# Fitting an antibody Fv to the strand face of a Gudongella ACT domain

This site asks a binder to cover nonpolar side chains while accommodating the charges right beside them. The target, an ACT domain-containing protein from Gudongella, presents strands on which methionine, valine, isoleucine and phenylalanine mix with polar and charged residues, and an acidic stretch runs into an adjoining loop.

Target sequence: MTKTLHAMVKNGPESLMRITGLMKRRGCEVKSLRLELDEDSSMSTLVITLGANDDEMDNIIMQMRRFQDVFQLIEKYN

Starting Fv: VH: DVQLQESGPSLVKPSQTLSLTCSVTGDSVSRRGWSWIRKFPGNRLEYMGYVLFDGFTYYNPSLKSRISITRDTSKNQYYLDLNSVTTEDTATYYCANFFGRYWGQGTLVTVSA VL: DIVLTQSPATLSVTPGNSVSLSCRASQSVSILLHWYQQKSHESPRLLIKYATTRVSGIPSRFSGSGSGTDFTLSINSVETEDFGMYFCQQFALLSNTFGGGTKLEIK

Here is the predicted structure of the unmutated complex.
Amino acid sequence: MTKTLHAMVKNGPESLMRITGLMKRRGCEVKSLRLELDEDSSMSTLVITLGANDDEMDNIIMQMRRFQDVFQLIEKYN
Amino acid sequence: DVQLQESGPSLVKPSQTLSLTCSVTGDSVSRRGWSWIRKFPGNRLEYMGYVLFDGFTYYNPSLKSRISITRDTSKNQYYLDLNSVTTEDTATYYCANFFGRYWGQGTLVTVSA
Amino acid sequence: DIVLTQSPATLSVTPGNSVSLSCRASQSVSILLHWYQQKSHESPRLLIKYATTRVSGIPSRFSGSGSGTDFTLSINSVETEDFGMYFCQQFALLSNTFGGGTKLEIK
């Protein structure tokens, strides 16, 4: 399935390293990834579109919520 | 240097749709998230909703099926539509970027028969 | 749904004195809380992002502290230009709410 996730993340580049490391470990397809940086802080809005089966998707989302630099995470179907 | 300006009617009759425009200069409307906020008489602020750079929208549950936020990249504008207004919707309406740094000057909309 | 309770509703202060404004959330919002100032006939002005980060151009007499449910905006040595309304905002992707405000007025 394909799912687009929206998140608030701290220290965008470092957060991306951890997030993409998780994607690689799980064999998840990253279809697109974009950040909007906040010019007044180290916070960013992350939008990432993933391809995975339903069980893998739920596990990936659960692991992302545990990262200390991921403050909010929403899932929405395309 | 991002600048925002609200435009639209100052008077709307009950049951009509309130439609406002925010004109953006200094960046593309498609590169940022944008929001609408209103201030009621009595100095109470309400966050109405936002649209992110990818078109994802959030709407305040209190406004639910009445609100729509849309964009037009060719005009570099984004819009507020609020359906079925009542006198309780009388407020000063602000556009702002998602992160809250840049605000328009606000426009007073009165809902009256 | 998250409720932000600001106290006091009105705070009277003599210029030169220091004050603290409280914002309490009905449930944890982590650090996702902003502070705004709004003077009569002006747009809201962002002072503090994410509980403690002062926005560029905001005087150093303004500072924010707290996390979770209890947040404080401190103004050290209030100046006459500081009088007006102060609002906290819970800023998140799924929930965005403002507190009821604190009016800072001259004593």
């Amino acid at each position: 399935m394909t799912k687009t996730l929206h998140a608030m993340v701290k220290n965008g580049p470092e957060s991306l390293m951890r997030i993409t490391g998780l994607m690689k470990r799980r064999g998840c397809e990253v279809k697109s990834l974009r950040l909007e940086l906040d010019e007044d802080s180290s916070m960013s809005t992350l939008v990432i579109t993933l391809g995975a089966n339903d069980d893998e998707m739920d596990n990936i989302i659960m692991q992302m919520r545990r990262f200390q630099d991921v403050f909010q995470l929403i899932e929405k179907y395309n | 240097d991002v600048q925002l300006q609200e435009s639209g009617p100052s008077l709307v009759k009950p049951s009509q749709t309130l439609s406002l425009t925010c004109s953006v200069t200094g960046d593309s409307v498609s590169r940022r998230g944008w929001s609408w906020i209103r201030k009621f008489p009595g100095n109470r602020l309400e966050y109405m909703g936002y649209v992110l750079f990818d078109g994802f929208t959030y709407y305040n549950p209190s406004l639910k099926s009445r609100i729509s936020i849309t964009r037009d990249t060719s005009k570099n504008q984004y819009y507020l539509d609020l359906n079925s207004v009542t006198t309780e919707d009388t407020a000063t309406y602000y556009c702002a970027n998602f992160f809250g740094r840049y605000w328009g000057q606000g426009t007073l909309v009165t809902v009256s028969a | 749904d998250i409720v932000l309770t600001q106290s006091p509703a009105t705070l009277s202060v003599t210029p030169g004195n220091s004050v603290s404004l409280s914002c309490r959330a009905s449930q944890s919002v982590s650090i996702l809380l902003h502070w705004y100032q709004q003077k009569s006939h002006e747009s809201p002005r962002l002072l503090i992002k994410y509980a403690t980060t002062r926005v560029s151009g905001i005087p150093s007499r303004f500072s924010g502290s707290g996390s979770g449910t209890d947040f404080t905006l401190s103004i050290n040595s209030v100046e006459t230009e500081d009088f007006g309304m102060y609002f906290c905002q819970q800023f998140a992707l799924l929930s965005n709410t403002f507190g009821g405000g604190t009016k800072l007025e001259i004593k």

All structures and effects on binding described here are computed, and none has been checked by experiment. Binder residues carry H: or L: for the heavy or light chain, and target residues have no prefix. Numbering is sequential along each chain and follows no antibody scheme.

Initially, CDR-H2 lies across the strands around His6 and Val47, CDR-H3 meets the acidic stretch from Glu36 to Asp40, and CDR-L3 covers Met8, Gln72 and Ile74. Each step applies changes chosen by a script to the incumbent, the best design so far, and is compared with it.

## 1. H:p.Phe53Trp

Predicted affinity decreases with H:p.Phe53Trp in CDR-H2, so the starting design stays. The phenylalanine rests against Arg34, Leu35, Glu36, Thr45 and Val47. Tryptophan loses Leu35, and its neighbours rearrange: new polar contacts form, but H:Gly33 loses its backbone hydrogen bond to Glu36 and H:Arg32 approaches the like-charged Arg34. The larger ring may disturb how the loops sit.

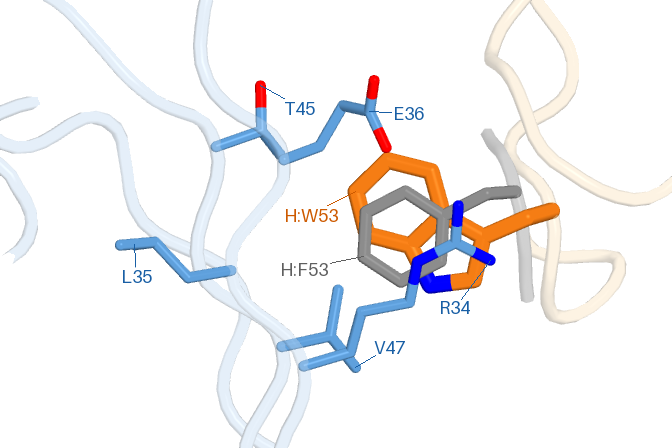
H:p.Phe53Trp, with the old side chain gray, the new one orange, and target residues Arg34, Leu35, Glu36, Thr45 and Val47 blue. These views use one predicted model apiece and draw its polar contacts as dashes; the text follows the consensus of the predictions, so the two can differ.

## 2. L:p.Lys49Ala

The framework change L:p.Lys49Ala has a positive predicted effect and is carried forward. Lysine forms salt bridges with Asp38 and Asp40, whereas alanine has no lasting contact. H:Arg101 now pairs with Asp38, and H:Phe98 and H:Phe99 reach Thr45. Removing a competing positive charge plausibly lets CDR-H3 settle better, outweighing the lost salt bridges.

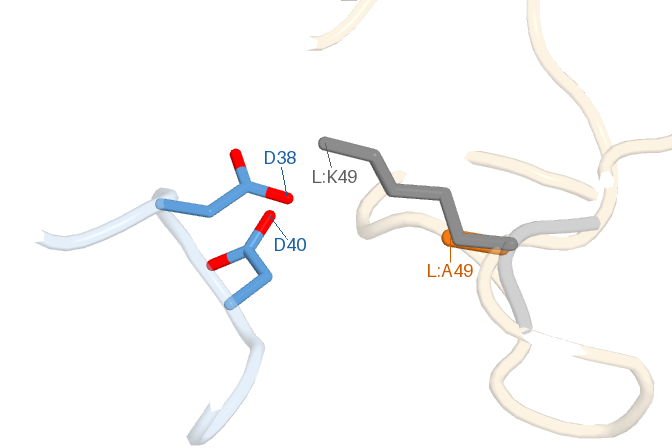
L:p.Lys49Ala beside Asp38 and Asp40.

## 3. H:p.Leu52Phe

H:p.Leu52Phe in CDR-H2 decreases predicted affinity and is dropped. Leucine only grazes His6, while phenylalanine lies against both His6 and Thr45. However, H:Arg32 loses Glu36 and its salt bridge to Glu39, and the bond from H:Gly33 to Glu36 disappears. The extra packing seems to come at the expense of CDR-H1.

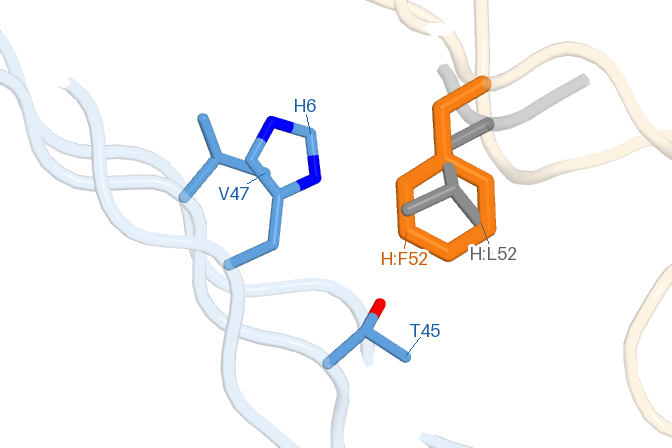
H:p.Leu52Phe near His6, Thr45 and Val47.

## 4. H:p.Phe99Tyr

With H:p.Phe99Tyr in CDR-H3, predicted affinity is essentially unchanged and the incumbent stands. The ring stays against Asp38, and the tyrosine hydrogen-bonds to Thr45 and the Glu36 backbone. Meanwhile, CDR-H1 loses polar links to Glu36 and Glu39. These losses, together with the cost of taking a hydroxyl out of water, may cancel the gain.

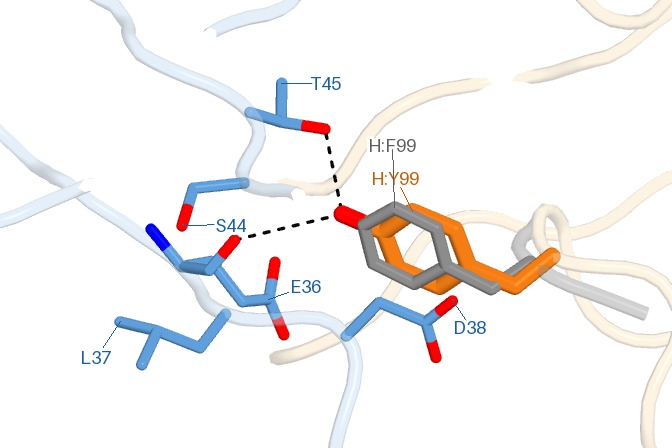
H:p.Phe99Tyr among Glu36, Leu37, Asp38, Ser44 and Thr45.

## 5. H:p.Asp54Phe/H:p.Tyr102Asp/L:p.Tyr50Glu

The predicted effect of these changes in CDR-H2, CDR-H3 and CDR-L2 is strongly negative, and all are discarded. In the incumbent, H:Asp54 hydrogen-bonds to His6, H:Tyr102 to Glu39 and L:Tyr50 to Asp38. The variant cannot be placed reliably, so its contacts are unknown. Repulsion between the new carboxylates and the acidic stretch is plausible, but no single change can be blamed.

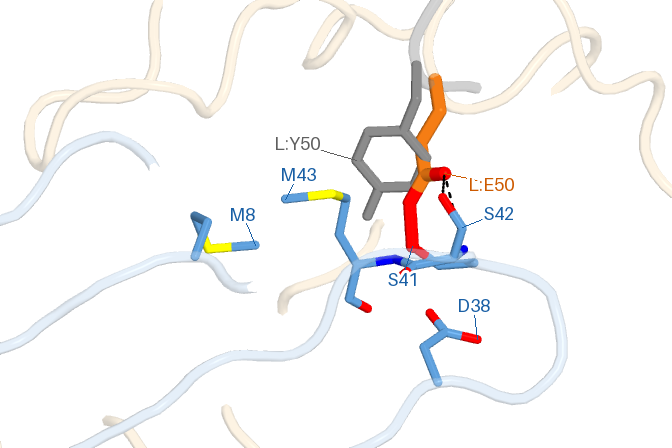
L:p.Tyr50Glu with Met8, Asp38, Ser41, Ser42 and Met43.

## 6. L:p.Ala92Gly

Predicted affinity increases with L:p.Ala92Gly in CDR-L3, which joins L:Ala49 in the incumbent. Alanine and glycine both merely brush Gln72. Nearby, L:Leu94 gains contact with Gln72, and H:Arg101 settles against Asp38. Glycine permits backbone angles that alanine disfavors, so the benefit may come from letting the loop adjust.

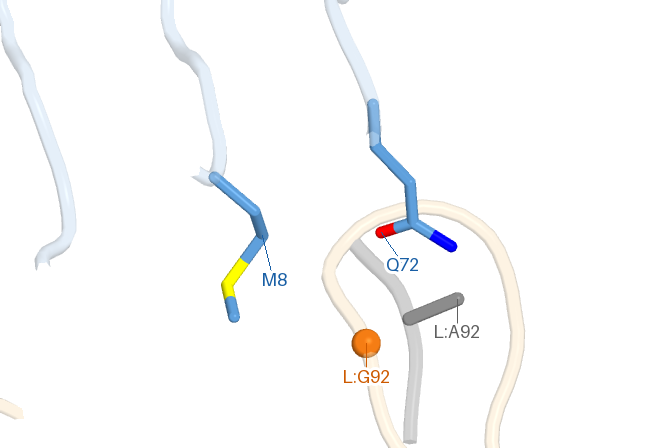
L:p.Ala92Gly near Met8 and Gln72.

## 7. H:p.Phe56Thr/H:p.Tyr102Lys/L:p.Leu93Asn

This combination across CDR-H2, CDR-H3 and CDR-L3 sharply decreases predicted affinity and is rejected. H:Thr56 keeps His6 and Lys76 but loses Ile74, and H:Lys102 gives up the hydrogen bond to Glu39. Where L:Leu93 covers His6, Ala7, Met8 and Ile74, asparagine only skims Gln72. Uncovering this largely nonpolar patch probably matters, although the changes are not separated here.

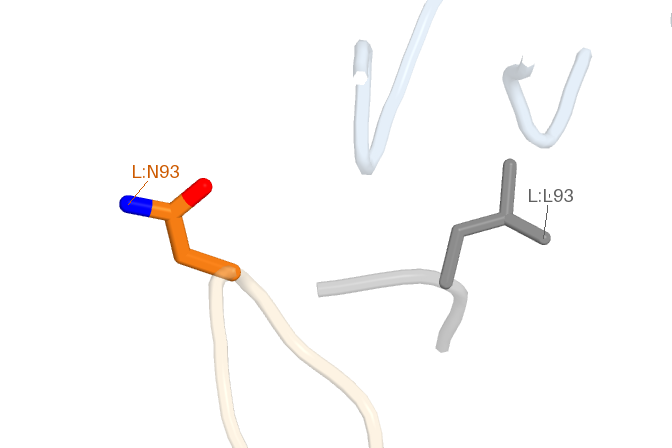
L:p.Leu93Asn, with the old binder overlaid on the new pose and no target residue near enough to draw.

## 8. H:p.Arg32Lys/H:p.Tyr58Gly/L:p.Arg54Leu

Together these changes have a neutral predicted effect, and the incumbent remains. In CDR-H1, lysine lies against Glu36 as arginine does, preserving a long, positive side chain. The CDR-H2 and CDR-L2 positions have no persistent target contact before or after, which may explain why such different side chains are tolerated.

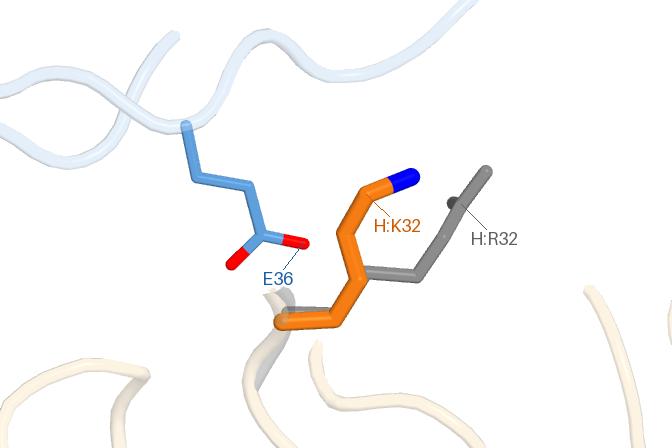
H:p.Arg32Lys beside Glu36.

## 9. H:p.Ser30Gln

H:p.Ser30Gln in CDR-H1 leaves predicted affinity about level and is not adopted at this step. Both residues make only marginal contact with Arg34, and nothing shifts elsewhere. The longer polar side chain apparently finds no partner at this edge.

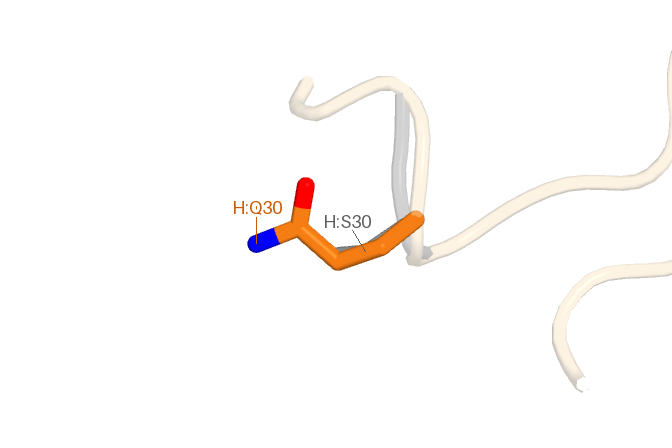
H:p.Ser30Gln, with no target residue close enough to show.

## 10. H:p.Phe53Ile/H:p.Phe99Tyr/L:p.Leu94Gln

Predicted affinity holds roughly steady under these changes in CDR-H2, CDR-H3 and CDR-L3, so none is kept. H:Ile53 retains Arg34, Glu36 and Val47 but loses Leu35 and Thr45, while L:Gln94 keeps Ile74 and loses Gln72. H:Tyr99 adds hydrogen bonds to Thr45 and the Glu36 backbone, and reaches Leu37. Gains and losses may balance, or each may simply be small.

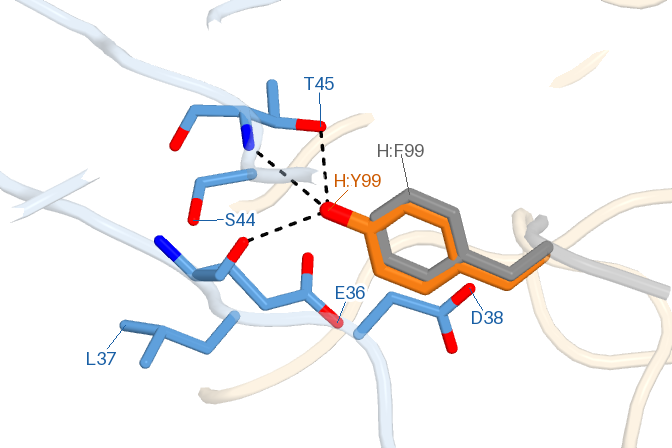
H:p.Phe99Tyr with Glu36, Leu37, Asp38, Ser44 and Thr45.

## 11. H:p.Phe98Val

For H:p.Phe98Val in CDR-H3, the predicted effect is negative and phenylalanine stays. Its ring rests on Met8, whereas valine only brushes Glu36. Packing also lapses between L:Tyr50 and Asp38, and between L:Leu94 and Gln72. Valine is nonpolar but probably too short to replace an aromatic face against methionine.

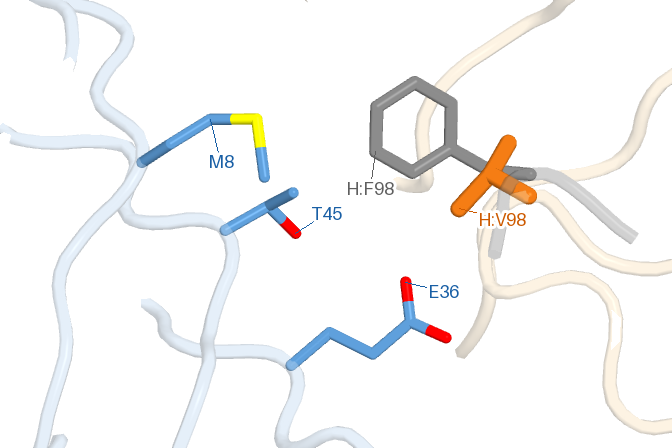
H:p.Phe98Val near Met8, Glu36 and Thr45.

## 12. H:p.Phe98Gln

H:p.Phe98Gln decreases predicted affinity and is set aside. Glutamine loses Met8 and scarcely reaches Thr45, and a new contact between L:Leu32 and Met8 does not appear to compensate. Taken with valine, this suggests that the position needs both reach and a broad nonpolar surface.

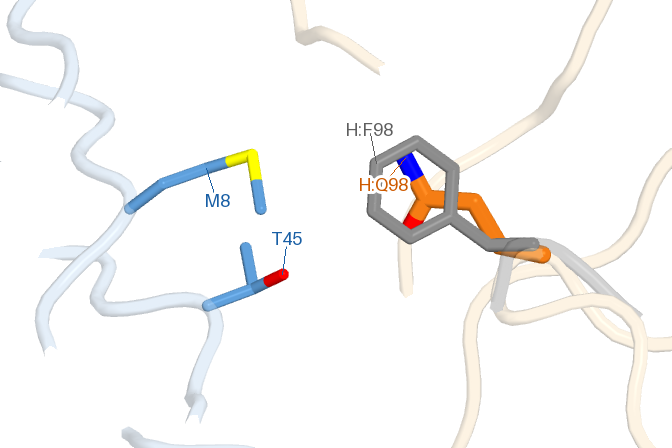
H:p.Phe98Gln near Met8 and Thr45.

## 13. L:p.Thr52Ser

The predicted effect of L:p.Thr52Ser in CDR-L2 is neutral, leaving the incumbent in place. Neither residue holds a stable contact with the target, so the deleted methyl group seems to have little role at the interface.

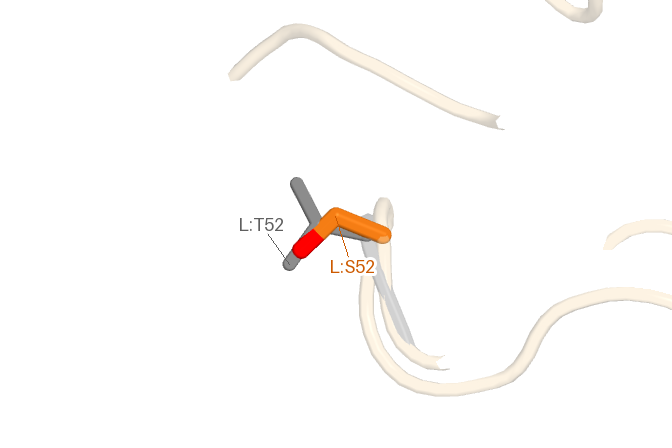
L:p.Thr52Ser, with no target residue within drawing range.

## 14. H:p.Arg101Lys/L:p.Arg54Leu/L:p.Gly92Ala

A large decrease in predicted affinity follows these changes, and none is retained. In CDR-H3, arginine lies along Asp38 and Glu39 and forms a salt bridge with Asp38, while lysine pairs with Asp40 instead. H:Phe98 also loses Met8. L:Ala92 reverses step 6, and L:Leu94 loses Gln72, while L:Leu54 stays off the target. Losing the broad guanidinium group and the flexible glycine could both contribute.

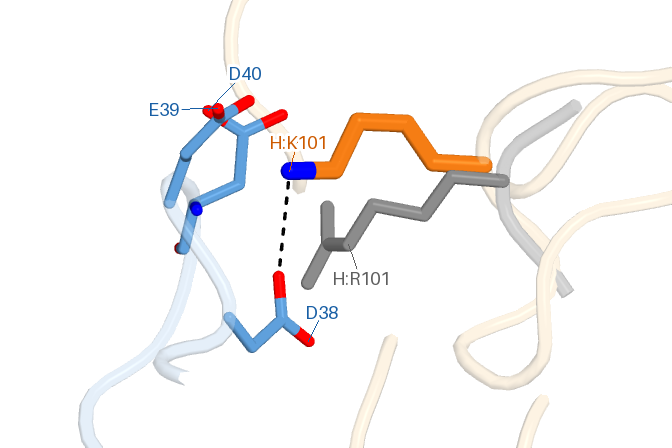
H:p.Arg101Lys beside Asp38, Glu39 and Asp40.

## 15. H:p.Phe56Tyr/L:p.Tyr50Leu/L:p.Gly92Arg

These changes in CDR-H2, CDR-L2 and CDR-L3 have a strongly negative predicted effect and are dropped. H:Tyr56 loses Ile74. L:Leu50 touches Lys10, Met43 and Phe71 but cannot supply tyrosine's hydrogen bond to Asp38, and H:Arg101 moves from Asp38 to Asp40. L:Arg92 still only grazes Gln72 while giving up glycine's flexibility. How the loss divides among them is unresolved.

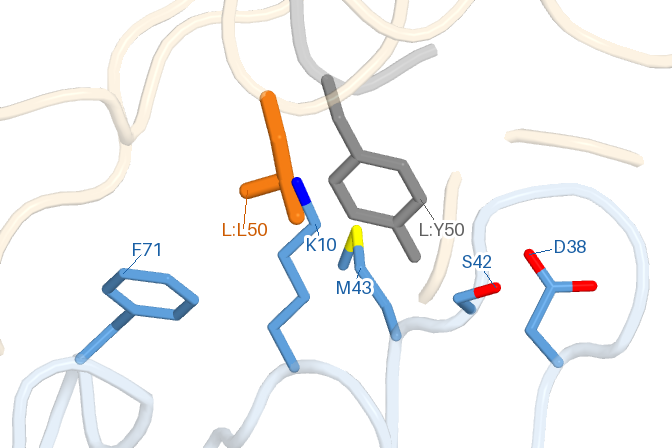
L:p.Tyr50Leu among Lys10, Asp38, Ser42, Met43 and Phe71.

## 16. L:p.Leu93Gln

L:p.Leu93Gln in CDR-L3 decreases predicted affinity steeply, so leucine stays. The backbone hydrogen bond to Gln72 survives, but packing against His6, Ala7, Met8 and Ile74 disappears. An amide appears to be a poor substitute for branched hydrocarbon here. This isolated change also supports the inference that losing L:Leu93 contributes to the result of step 7.

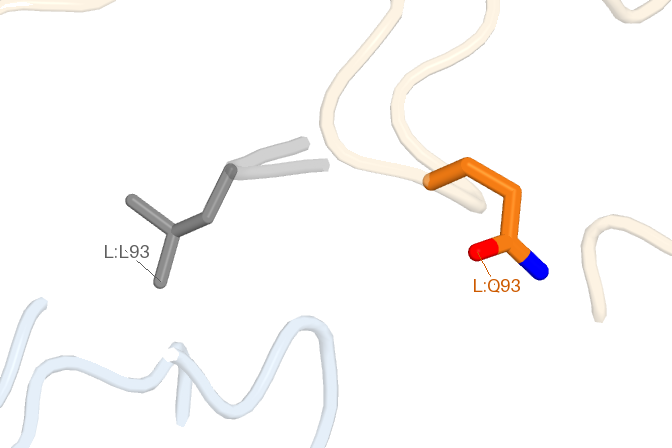
L:p.Leu93Gln, with the old binder superimposed on the new pose and no target residue near enough to show.

## 17. H:p.Ser30Gln/H:p.Tyr58Gly/L:p.Phe91His

Predicted affinity increases with this combination, which becomes the incumbent. H:Gln30 remains marginal at Arg34, and H:Gly58 has no lasting contact. In CDR-L3, histidine only skims Met8, where phenylalanine lies against it. Elsewhere, H:Phe99 gains Met43, L:Leu32 gains Phe71, and H:Arg101 exchanges Asp38 for Asp40.

The heavy-chain changes also appear in the neutral steps 8 and 9, which hints at a role for L:His91, but no variant isolates it. The direct contacts do not explain the gain.

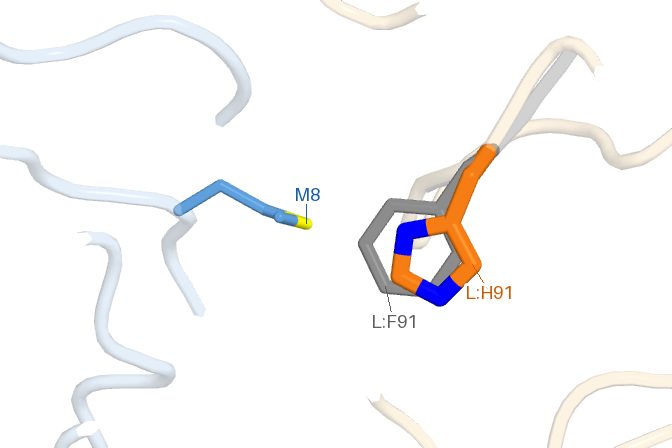
L:p.Phe91His beside Met8.

## The resulting design

The best design is that of step 17, carrying H:p.Ser30Gln/H:p.Tyr58Gly/L:p.Lys49Ala/L:p.Phe91His/L:p.Ala92Gly. Its predicted affinity is far higher than at the start, and its interface is modelled with confidence.

Final Fv: VH: DVQLQESGPSLVKPSQTLSLTCSVTGDSVQRRGWSWIRKFPGNRLEYMGYVLFDGFTGYNPSLKSRISITRDTSKNQYYLDLNSVTTEDTATYYCANFFGRYWGQGTLVTVSA VL: DIVLTQSPATLSVTPGNSVSLSCRASQSVSILLHWYQQKSHESPRLLIAYATTRVSGIPSRFSGSGSGTDFTLSINSVETEDFGMYFCQQHGLLSNTFGGGTKLEIK

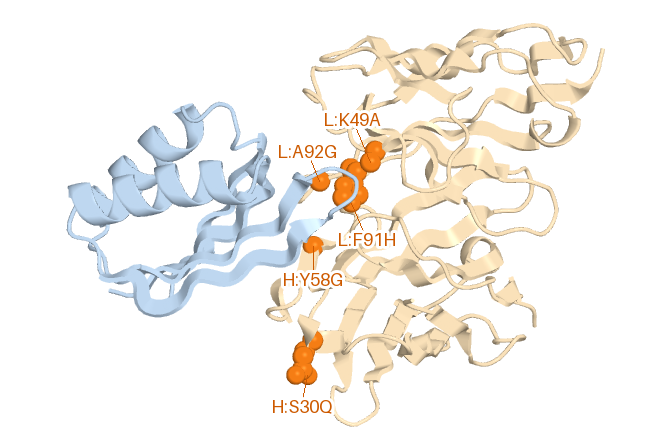
The whole final complex, with the target pale blue, the binder pale orange, and side chains that differ from the start as orange spheres.

## What this target wants

The predictions favor nonpolar cover over Met8 and Ile74. The clearest evidence is for leucine at L:93 and phenylalanine at H:98, where every replacement tried decreases predicted affinity. H:Phe53 spans the strands from Arg34 to Val47, although isoleucine is tolerated in one combination, and H:99 accepts phenylalanine or tyrosine. H:Phe56 covers His6, Ile74 and Lys76, while H:Asp54 hydrogen-bonds to His6. Support for keeping those two comes only from combined changes.

Along the acidic stretch, the favored designs keep H:Arg101, L:Tyr50 and the backbone bond from H:Gly33 to Glu36, though none is tested alone. The arginine can pair with either Asp38 or Asp40. Beside the main contacts, the predictions prefer small residues, alanine at L:49 and glycine at L:92, perhaps because they let their neighbours settle.

The predictions disfavor extra bulk at H:52 and H:53, amide side chains at L:93 and H:98, a short side chain at H:98, and probably new carboxylates facing the acidic stretch. An added hydrogen bond or salt bridge does not by itself increase predicted affinity here, and is best judged by what happens to the contacts around it.